Side-Chain Substitutions in a Minibinder Against a Tautomerase Family Protein

The target is a tautomerase family protein from Hydrogenophaga sp. BPS33, and the binder is a 63-residue miniprotein with two helices. All structures and binding effects described here come from computation, and none is an experimental result.

Target sequence: MPFARISLLRGKSPEYVRMLADRVHQALVEAFEVPLDDRFQAIHQHERDELVFDQHYLGGPRSDNYVLVCITAGRMRSTKVKQSFYRHLTNLLSESPGVPPEDVMVVINTTQADEWSFGSGKSIVAEE

Starting binder sequence: HLSQKERKEFKVIFKIINDSVLEEIKEVKKKIKKGPSEEDKKILKFLKELNKFLVDLFMEINS

Here is the predicted structure of the unmutated complex.
């Protein structure tokens, strides 16, 4: 189920945005133990004052190609799996749509089963 | 260890079984509320443990 929020500056073509979103899903499936058909994404295209980032914080230089990928996961993955995901995602994005690896930032938030409702006000966890 | 096809099939089966377990939990809670019994309390405990097991397995496979 993981939910991905993908944040970038406005100005890219619809095809660029589609390729970006497709590669994020591919990386989740191939390197983050996500089922192929489990895809939930929100794509946020920001004006310049709505996406603020440091050009050099522990990396960079970051450019106007900066992409923030926030993953909300239903369970904890190992450090090894997370590190493989970072490498694989940046490799895929560098090939298509061509995002420089230094522009790709990832944050993972891990949740529990009771923090999800898939609709109709229902939980998969029994009510107390 | 599961294929993509097996994960997809498990998701469908999980929904069917887990929804049935959740409904049974609701029914047993109603029964206990009308007339508490130790037998019904034991059944409720088992059903909650079963729900937890199914959910943990689902999250491991599909999250």
């Amino acid at each position: 189920m993981p939910f991905a929020r993908i944040s970038l500056l406005r100005g890219k073509s619809p095809e660029y945005v589609r390729m970006l979103a497709d590669r994020v899903h591919q990386a989740l499936v191939e390197a983050f133990e996500v089922p192929l058909d489990d895809r939930f994404q929100a794509i946020h295209q920001h004006e310049r004052d709505e996406l603020v980032f440091d050009q050099h914080y522990l990396g960079g230089p970051r450019s106007d190609n900066y992409v923030l990928v926030c993953i909300t996961a239903g369970r904890m993955r190992s450090t090894k799996v997370k590190q493989s995901f970072y490498r694989h995602l940046t490799n895929l994005l560098s090939e298509s749509p061509g995002v420089p690896p230094e522009d790709v930032m990832v944050v993972i938030n891990t949740t529990q089963a009771d923090e999800w409702s898939f609709g109709s006000g229902k939980s998969i966890v029994a009510e107390e | 260890h599961l294929s993509q096809k097996e994960r997809k099939e498990f998701k469908v089966i999980f929904k069917i079984i887990n929804d049935s377990v959740l409904e049974e939990i609701k029914e047993v809670k109603k029964k206990i509320k009308k007339g508490p019994s130790e037998e019904d309390k034991k059944i409720l405990k088992f059903l909650k443990e079963l729900n937890k097991f199914l959910v943990d397995l689902f999250m491991e496979i599909n999250s």

The starting design lies mainly against loops of the target. Early in binder helix 1, Gln4 and Arg7 rest on target Pro35, while Lys8 and Lys11 form salt bridges with target Asp37 and Asp38, respectively. Binder Phe14, Leu22, Val55 and Phe58 gather around Ile124 in the target's C-terminal tail, whose backbone is hydrogen-bonded by binder Asn18, Lys29 and Asn51. The binder's last residues, Met59 to Ser63, reach target Met1 and the loop containing Gly74, Arg75 and Arg77.

Each step makes one substitution in the template, meaning the best design so far, and is judged against it. The starting design is the first template.

Step 1. Asn62→His, at the end of binder helix 2, is expected to enhance affinity. Asparagine lies against target Pro35 and makes a backbone hydrogen bond with target Met1. Histidine keeps these contacts and also reaches target Asp38, packing against it and forming a hydrogen bond. Its flat, polar ring probably suits a site with proline on one side and a carboxylate on the other. Neighboring binder Ser63 also shifts from target Met1 toward Gly74 and Arg75. His62 enters the template.

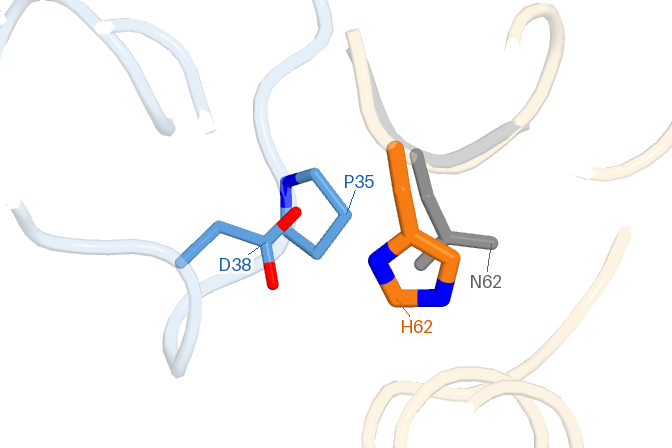
Asn62→His beside target Pro35 and Asp38, with the old side chain gray, the new one orange and target residues blue. Throughout, dashed lines are the polar contacts of just the one model drawn; some don't hold up in repeat predictions, and the text doesn't count them.

Step 2. Val12→Ile, in binder helix 1, leaves predicted affinity about the same. Neither side chain makes a lasting contact with the target, so the extra carbon has little to act on. The salt bridge from binder Lys8 to target Asp37 disappears without evident cost. The template keeps Val12.

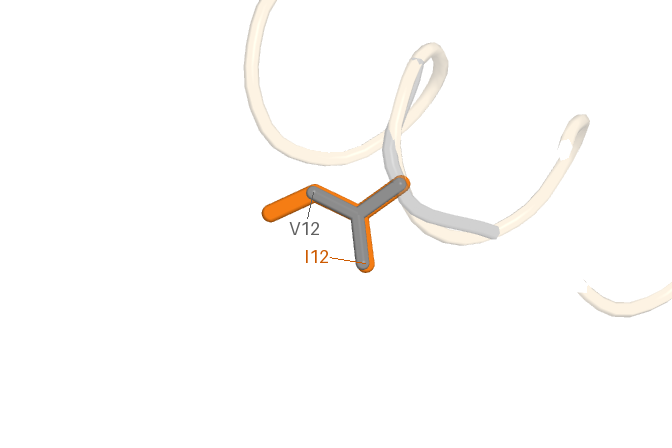
Val12→Ile, with no target residue near enough to be drawn.

Step 3. Lys11→Glu, in binder helix 1, brings a large predicted loss. Lysine pairs with target Asp38, whereas glutamate puts a negative charge beside that same carboxylate. The bridge from binder Lys8 to target Asp37 also goes, but it did so harmlessly in step 2. The likelier cause is the exchange of attraction for repulsion, which new contacts from binder Met59 and Glu60 to target Arg75 do not offset. Lys11 stays.

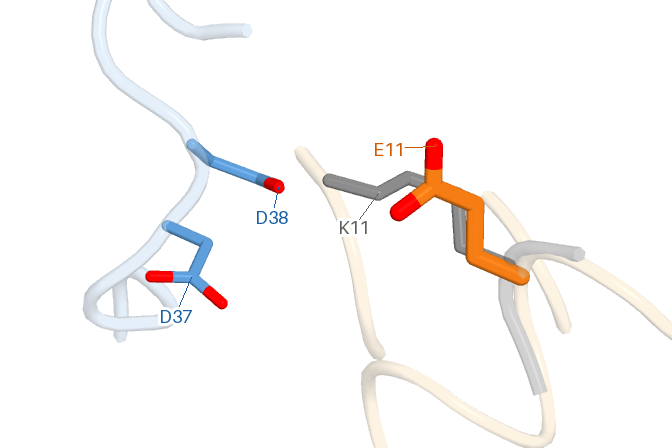
Lys11→Glu with target Asp37 and Asp38.

Step 4. For Arg7→Lys, in binder helix 1, the model predicts a gain in affinity. Both side chains are positively charged, and both lie against target Pro35. The slimmer lysine may fit there more easily, but the unchanged contacts do not explain the gain. Lys7 joins His62 in the template.

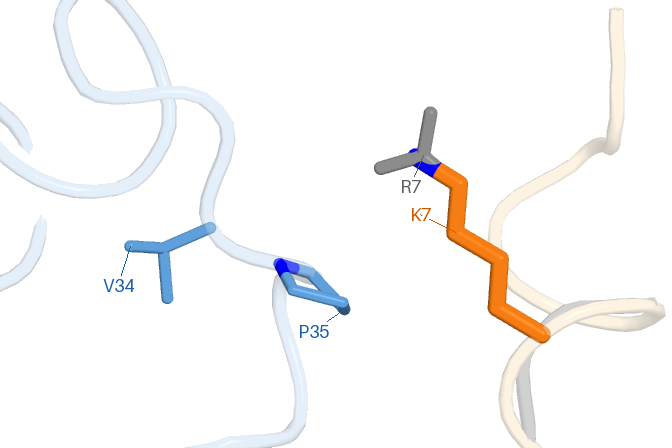
Arg7→Lys next to target Val34 and Pro35.

Step 5. Ser63→Asn, at the binder's C terminus, has little effect on predicted affinity. Both residues hydrogen-bond through their backbone to target Gly74 and Arg77. Asparagine gives up serine's packing and hydrogen bond with target Arg75, instead touching Trp116 and bonding its side chain to the Gly74 backbone. Elsewhere, binder Phe58 reaches target Phe118, and binder Met59 and Glu60 gain contacts with target Arg75 while Met59 leaves target Met1. These exchanges appear to cancel, and the template retains Ser63.

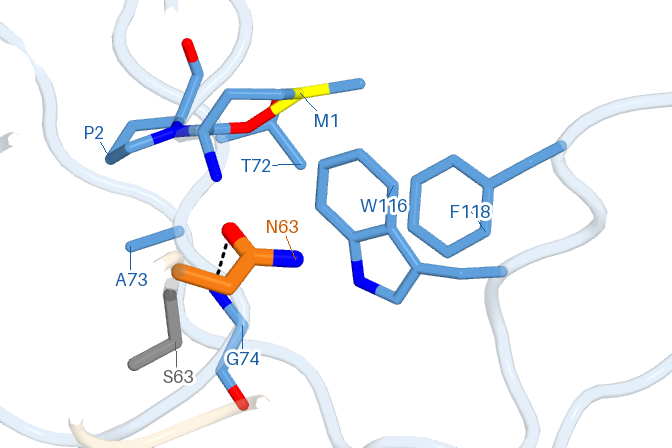
Ser63→Asn among target residues including Met1, Gly74, Trp116 and Phe118.

Step 6. Gln4→Asn, near the start of binder helix 1, yields no clear predicted gain or loss. The shorter amide still touches target Leu36, but loses glutamine's hydrogen bond to that residue's backbone and its contact with target Pro35. Binder Lys8 again parts from target Asp37. These contacts at the edge of the interface seem to contribute little. Gln4 remains.

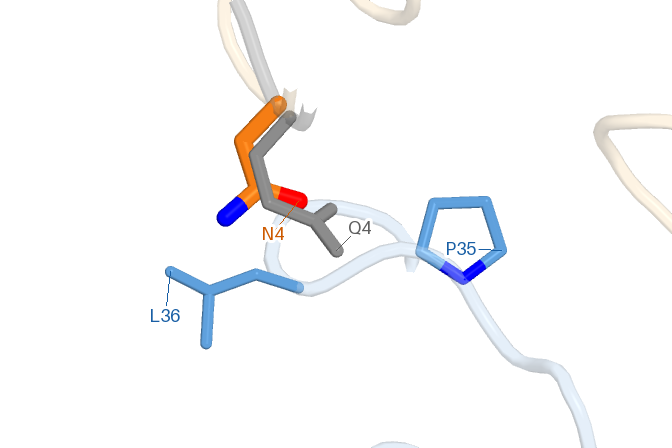
Gln4→Asn beside target Pro35 and Leu36.

Step 7. Lys29→Arg, in binder helix 1, is expected to leave affinity essentially unchanged. Arginine makes the same hydrogen bonds as lysine to the backbone of target Glu127 and Glu128. Both are long, positively charged donors, and the broader guanidinium group finds no new partner. The template keeps Lys29.

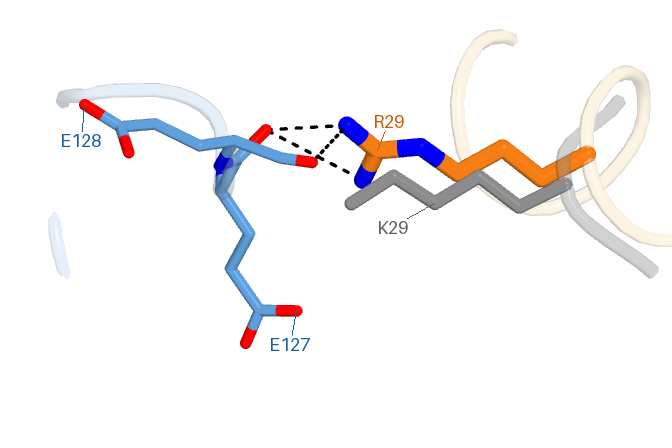
Lys29→Arg with target Glu127 and Glu128.

Step 8. Val55→Leu, in binder helix 2, is expected to reduce affinity sharply. Valine sits against target Ile124. Leucine keeps that contact and extends to target Val125, but binder Phe14 loses its own contact with Ile124. The longer side chain probably crowds the hydrophobic cluster and disturbs its fit around the isoleucine. Added nonpolar contact can be a poor trade when it displaces a neighbor. Val55 stays.

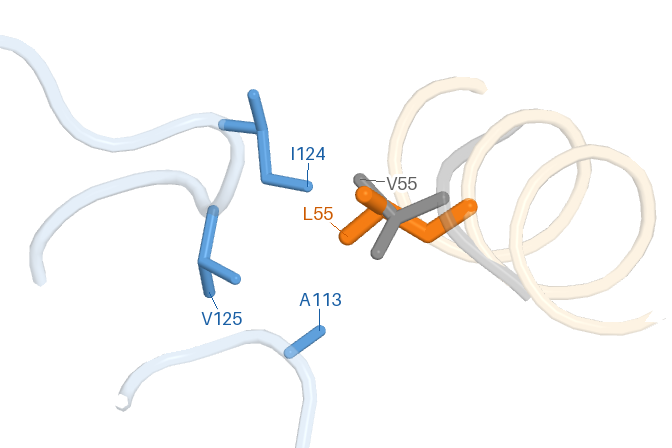
Val55→Leu with target Ala113, Ile124 and Val125.

Step 9. A large predicted loss follows Phe14→Ile in binder helix 1. Phenylalanine lays its ring against target Ile124; with isoleucine, the model cannot place the binder reliably, so no new contacts can be described. Isoleucine is also hydrophobic, but it is shorter and branches close to the backbone, and it plausibly cannot fill the ring's space. Together with step 8, this suggests that the contact between Phe14 and Ile124 is important. Phe14 is retained.

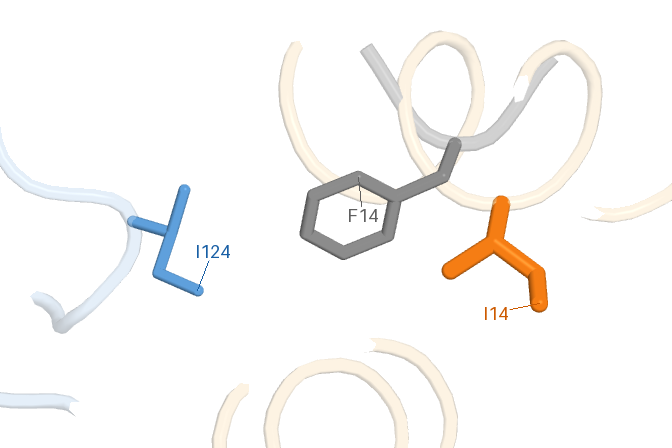
Phe14→Ile near target Ile124.

Step 10. With Lys29→Asn, in binder helix 1, predicted affinity holds steady. The short, neutral side chain loses the hydrogen bonds to the backbone of target Glu127 and Glu128 and finds no stable replacement. Chain ends are often mobile and exposed to water, which may be why bonds to these last target residues are worth so little. The template is unchanged.

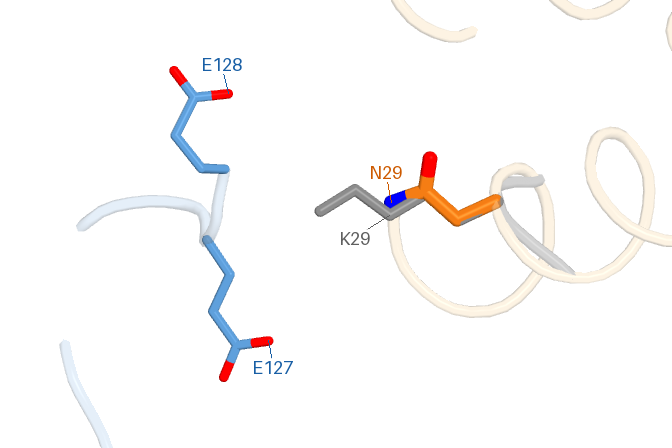
Lys29→Asn with target Glu127 and Glu128.

Step 11. His62→Ser, at the end of binder helix 2, produces a large predicted loss. The backbone hydrogen bond to target Met1 survives, but serine reaches neither Pro35 nor Asp38 of the target. Binder Ser63 also slips from target Arg75 back toward Met1. The result supports the inference from step 1 that the side chain here contributes by spanning the proline and the aspartate. His62 remains.

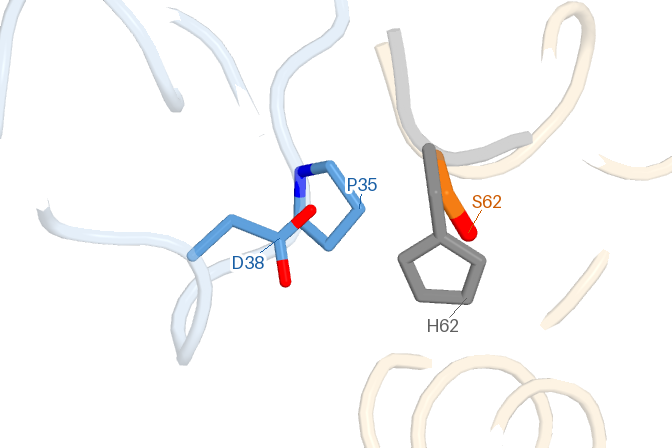
His62→Ser beside target Pro35 and Asp38.

Step 12. Ser63→Gly, at the binder's C terminus, is expected to enhance affinity greatly. Glycine gives up serine's packing against target Gly74 and Arg75 and its hydrogen bond to Arg75, yet keeps the backbone bonds to Gly74 and Arg77. Binder Met59 gains a backbone bond to target Arg75, although this also appears in steps 3, 5 and 11 without a predicted gain. The contacts alone therefore do not account for the result. Having no side chain, glycine may let the terminus settle against the loop in a way that neither serine nor asparagine allows. Gly63 enters the template.

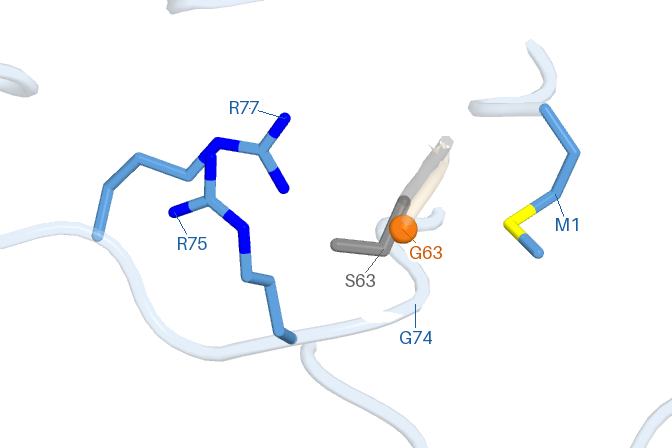
Ser63→Gly with target Met1, Gly74, Arg75 and Arg77.

Step 13. Lys11→Arg, in binder helix 1, is neutral for predicted affinity. Arginine preserves the salt bridge with target Asp38, and binder Gln4 picks up a contact with target Pro35. Set beside the glutamate of step 3, this suggests that the sign of the charge matters more here than the shape of the group carrying it. The template keeps Lys11.

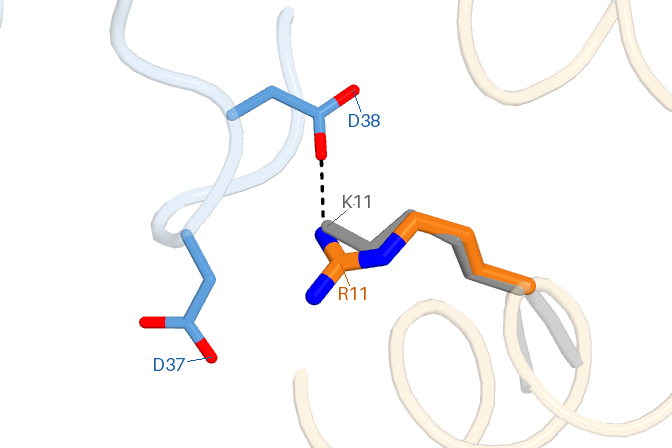
Lys11→Arg with target Asp37 and Asp38.

Step 14. His62→Lys, at the end of binder helix 2, is expected to reduce affinity substantially. Lysine keeps the backbone bond to target Met1 and forms a salt bridge with target Asp38. However, it loses histidine's contact with target Pro35, and binder Lys11 loses its own bridge to Asp38. The two lysines may compete for one carboxylate, whereas histidine can share it with Lys11 while also covering the proline. His62 stays.

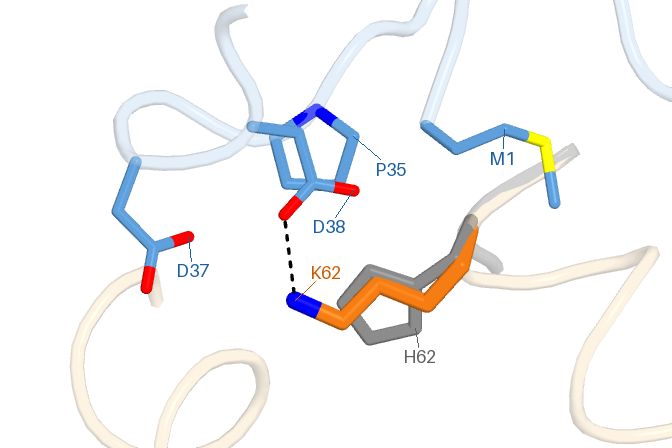
His62→Lys with target Met1, Pro35, Asp37 and Asp38.

Step 15. Phe58→Leu, in binder helix 2, gives a predicted loss. The phenylalanine ring contacts both Met1 and Ile124 of the target, while leucine only grazes Ile124. The smaller side chain probably leaves a gap between these nonpolar residues. As at binder position 14, hydrophobic character alone seems insufficient, though the predicted loss here is milder. Phe58 is retained.

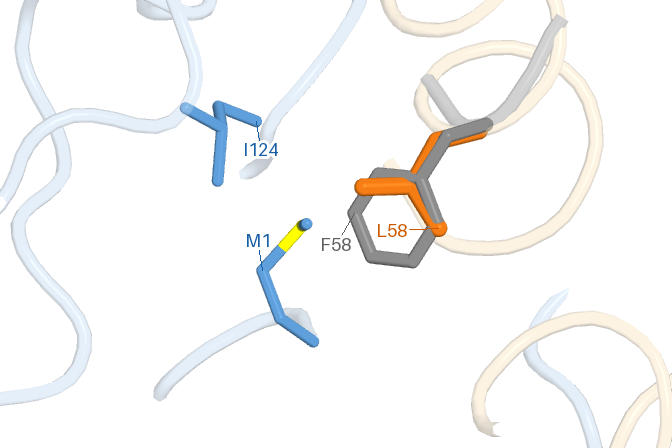
Phe58→Leu with target Met1 and Ile124.

Step 16. Lys8→Arg, in binder helix 1, makes no appreciable difference to predicted affinity. Either side chain forms a salt bridge with target Asp37, so both the charge and its partner are conserved. The template keeps Lys8.

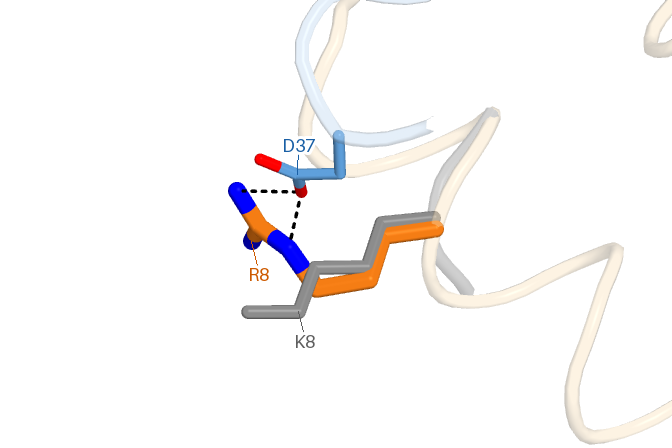
Lys8→Arg beside target Asp37.

Step 17. After Lys8→Leu, in binder helix 1, predicted affinity is about level with the template's. Leucine rests against target Asp37 but cannot form a salt bridge. This agrees with steps 2 and 6, where the bridge vanishes without penalty. An exposed ion pair often gains little over leaving both charges in water, which may be the case here. Lys8 remains.

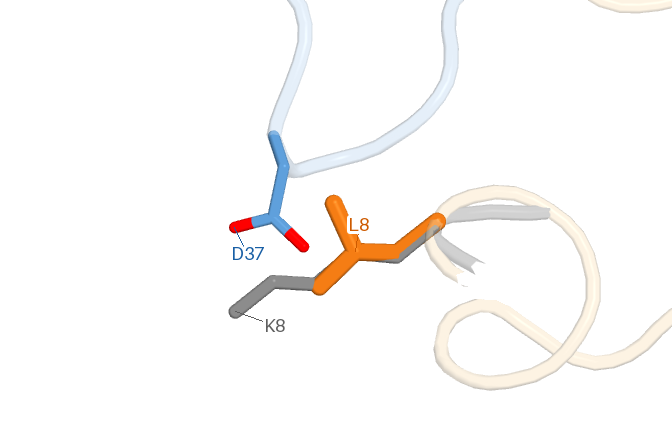
Lys8→Leu beside target Asp37.

Step 18. Gln4→Asp, near the start of binder helix 1, is expected neither to enhance nor to reduce affinity. Aspartate still touches target Leu36 but loses glutamine's hydrogen bond to its backbone, as asparagine did. The added negative charge has no evident cost, unlike that at binder position 11, presumably because it does not directly face a target carboxylate. Gln4 stays.

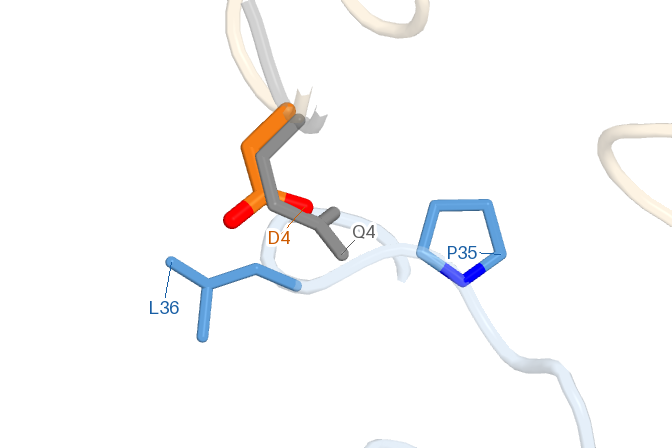
Gln4→Asp beside target Pro35 and Leu36.

The best design overall is the template from step 12, carrying Arg7→Lys, Asn62→His and Ser63→Gly. It shows a large predicted gain in affinity over the starting design, and its interface is modelled with confidence.

Final binder sequence: HLSQKEKKEFKVIFKIINDSVLEEIKEVKKKIKKGPSEEDKKILKFLKELNKFLVDLFMEIHG

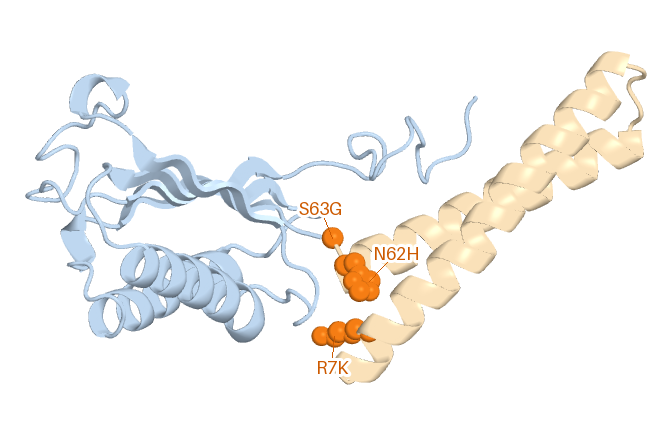
The whole final complex, with the target pale blue, the binder pale orange and the side chains that differ from the start shown as orange spheres.

The predictions favor, first, a closely fitted hydrophobic cluster around target Ile124, with aromatic rings at binder positions 14 and 58 and a compact valine at 55. Smaller aliphatic side chains in place of the rings, or leucine in place of the valine, are best avoided. Binder Asn18, Leu22 and Asn51 also hold the target's tail, and Met59 and Glu60 meet the loop around target Arg75, but their individual worth is untested.

At target Asp38 and Pro35, the predictions favor a positive charge at binder position 11, either lysine or arginine, with histidine at 62 and lysine rather than arginine at 7. They disfavor an acid at 11, and serine or a competing lysine at 62. At position 63 they prefer glycine, which binds the Gly74 to Arg77 loop of the target through backbone alone. Binder positions 4, 8, 12 and 29 tolerate every substitution tried, so predicted affinity appears to depend far more on the fit at target Ile124, Asp38 and the Gly74 loop than on these outlying residues.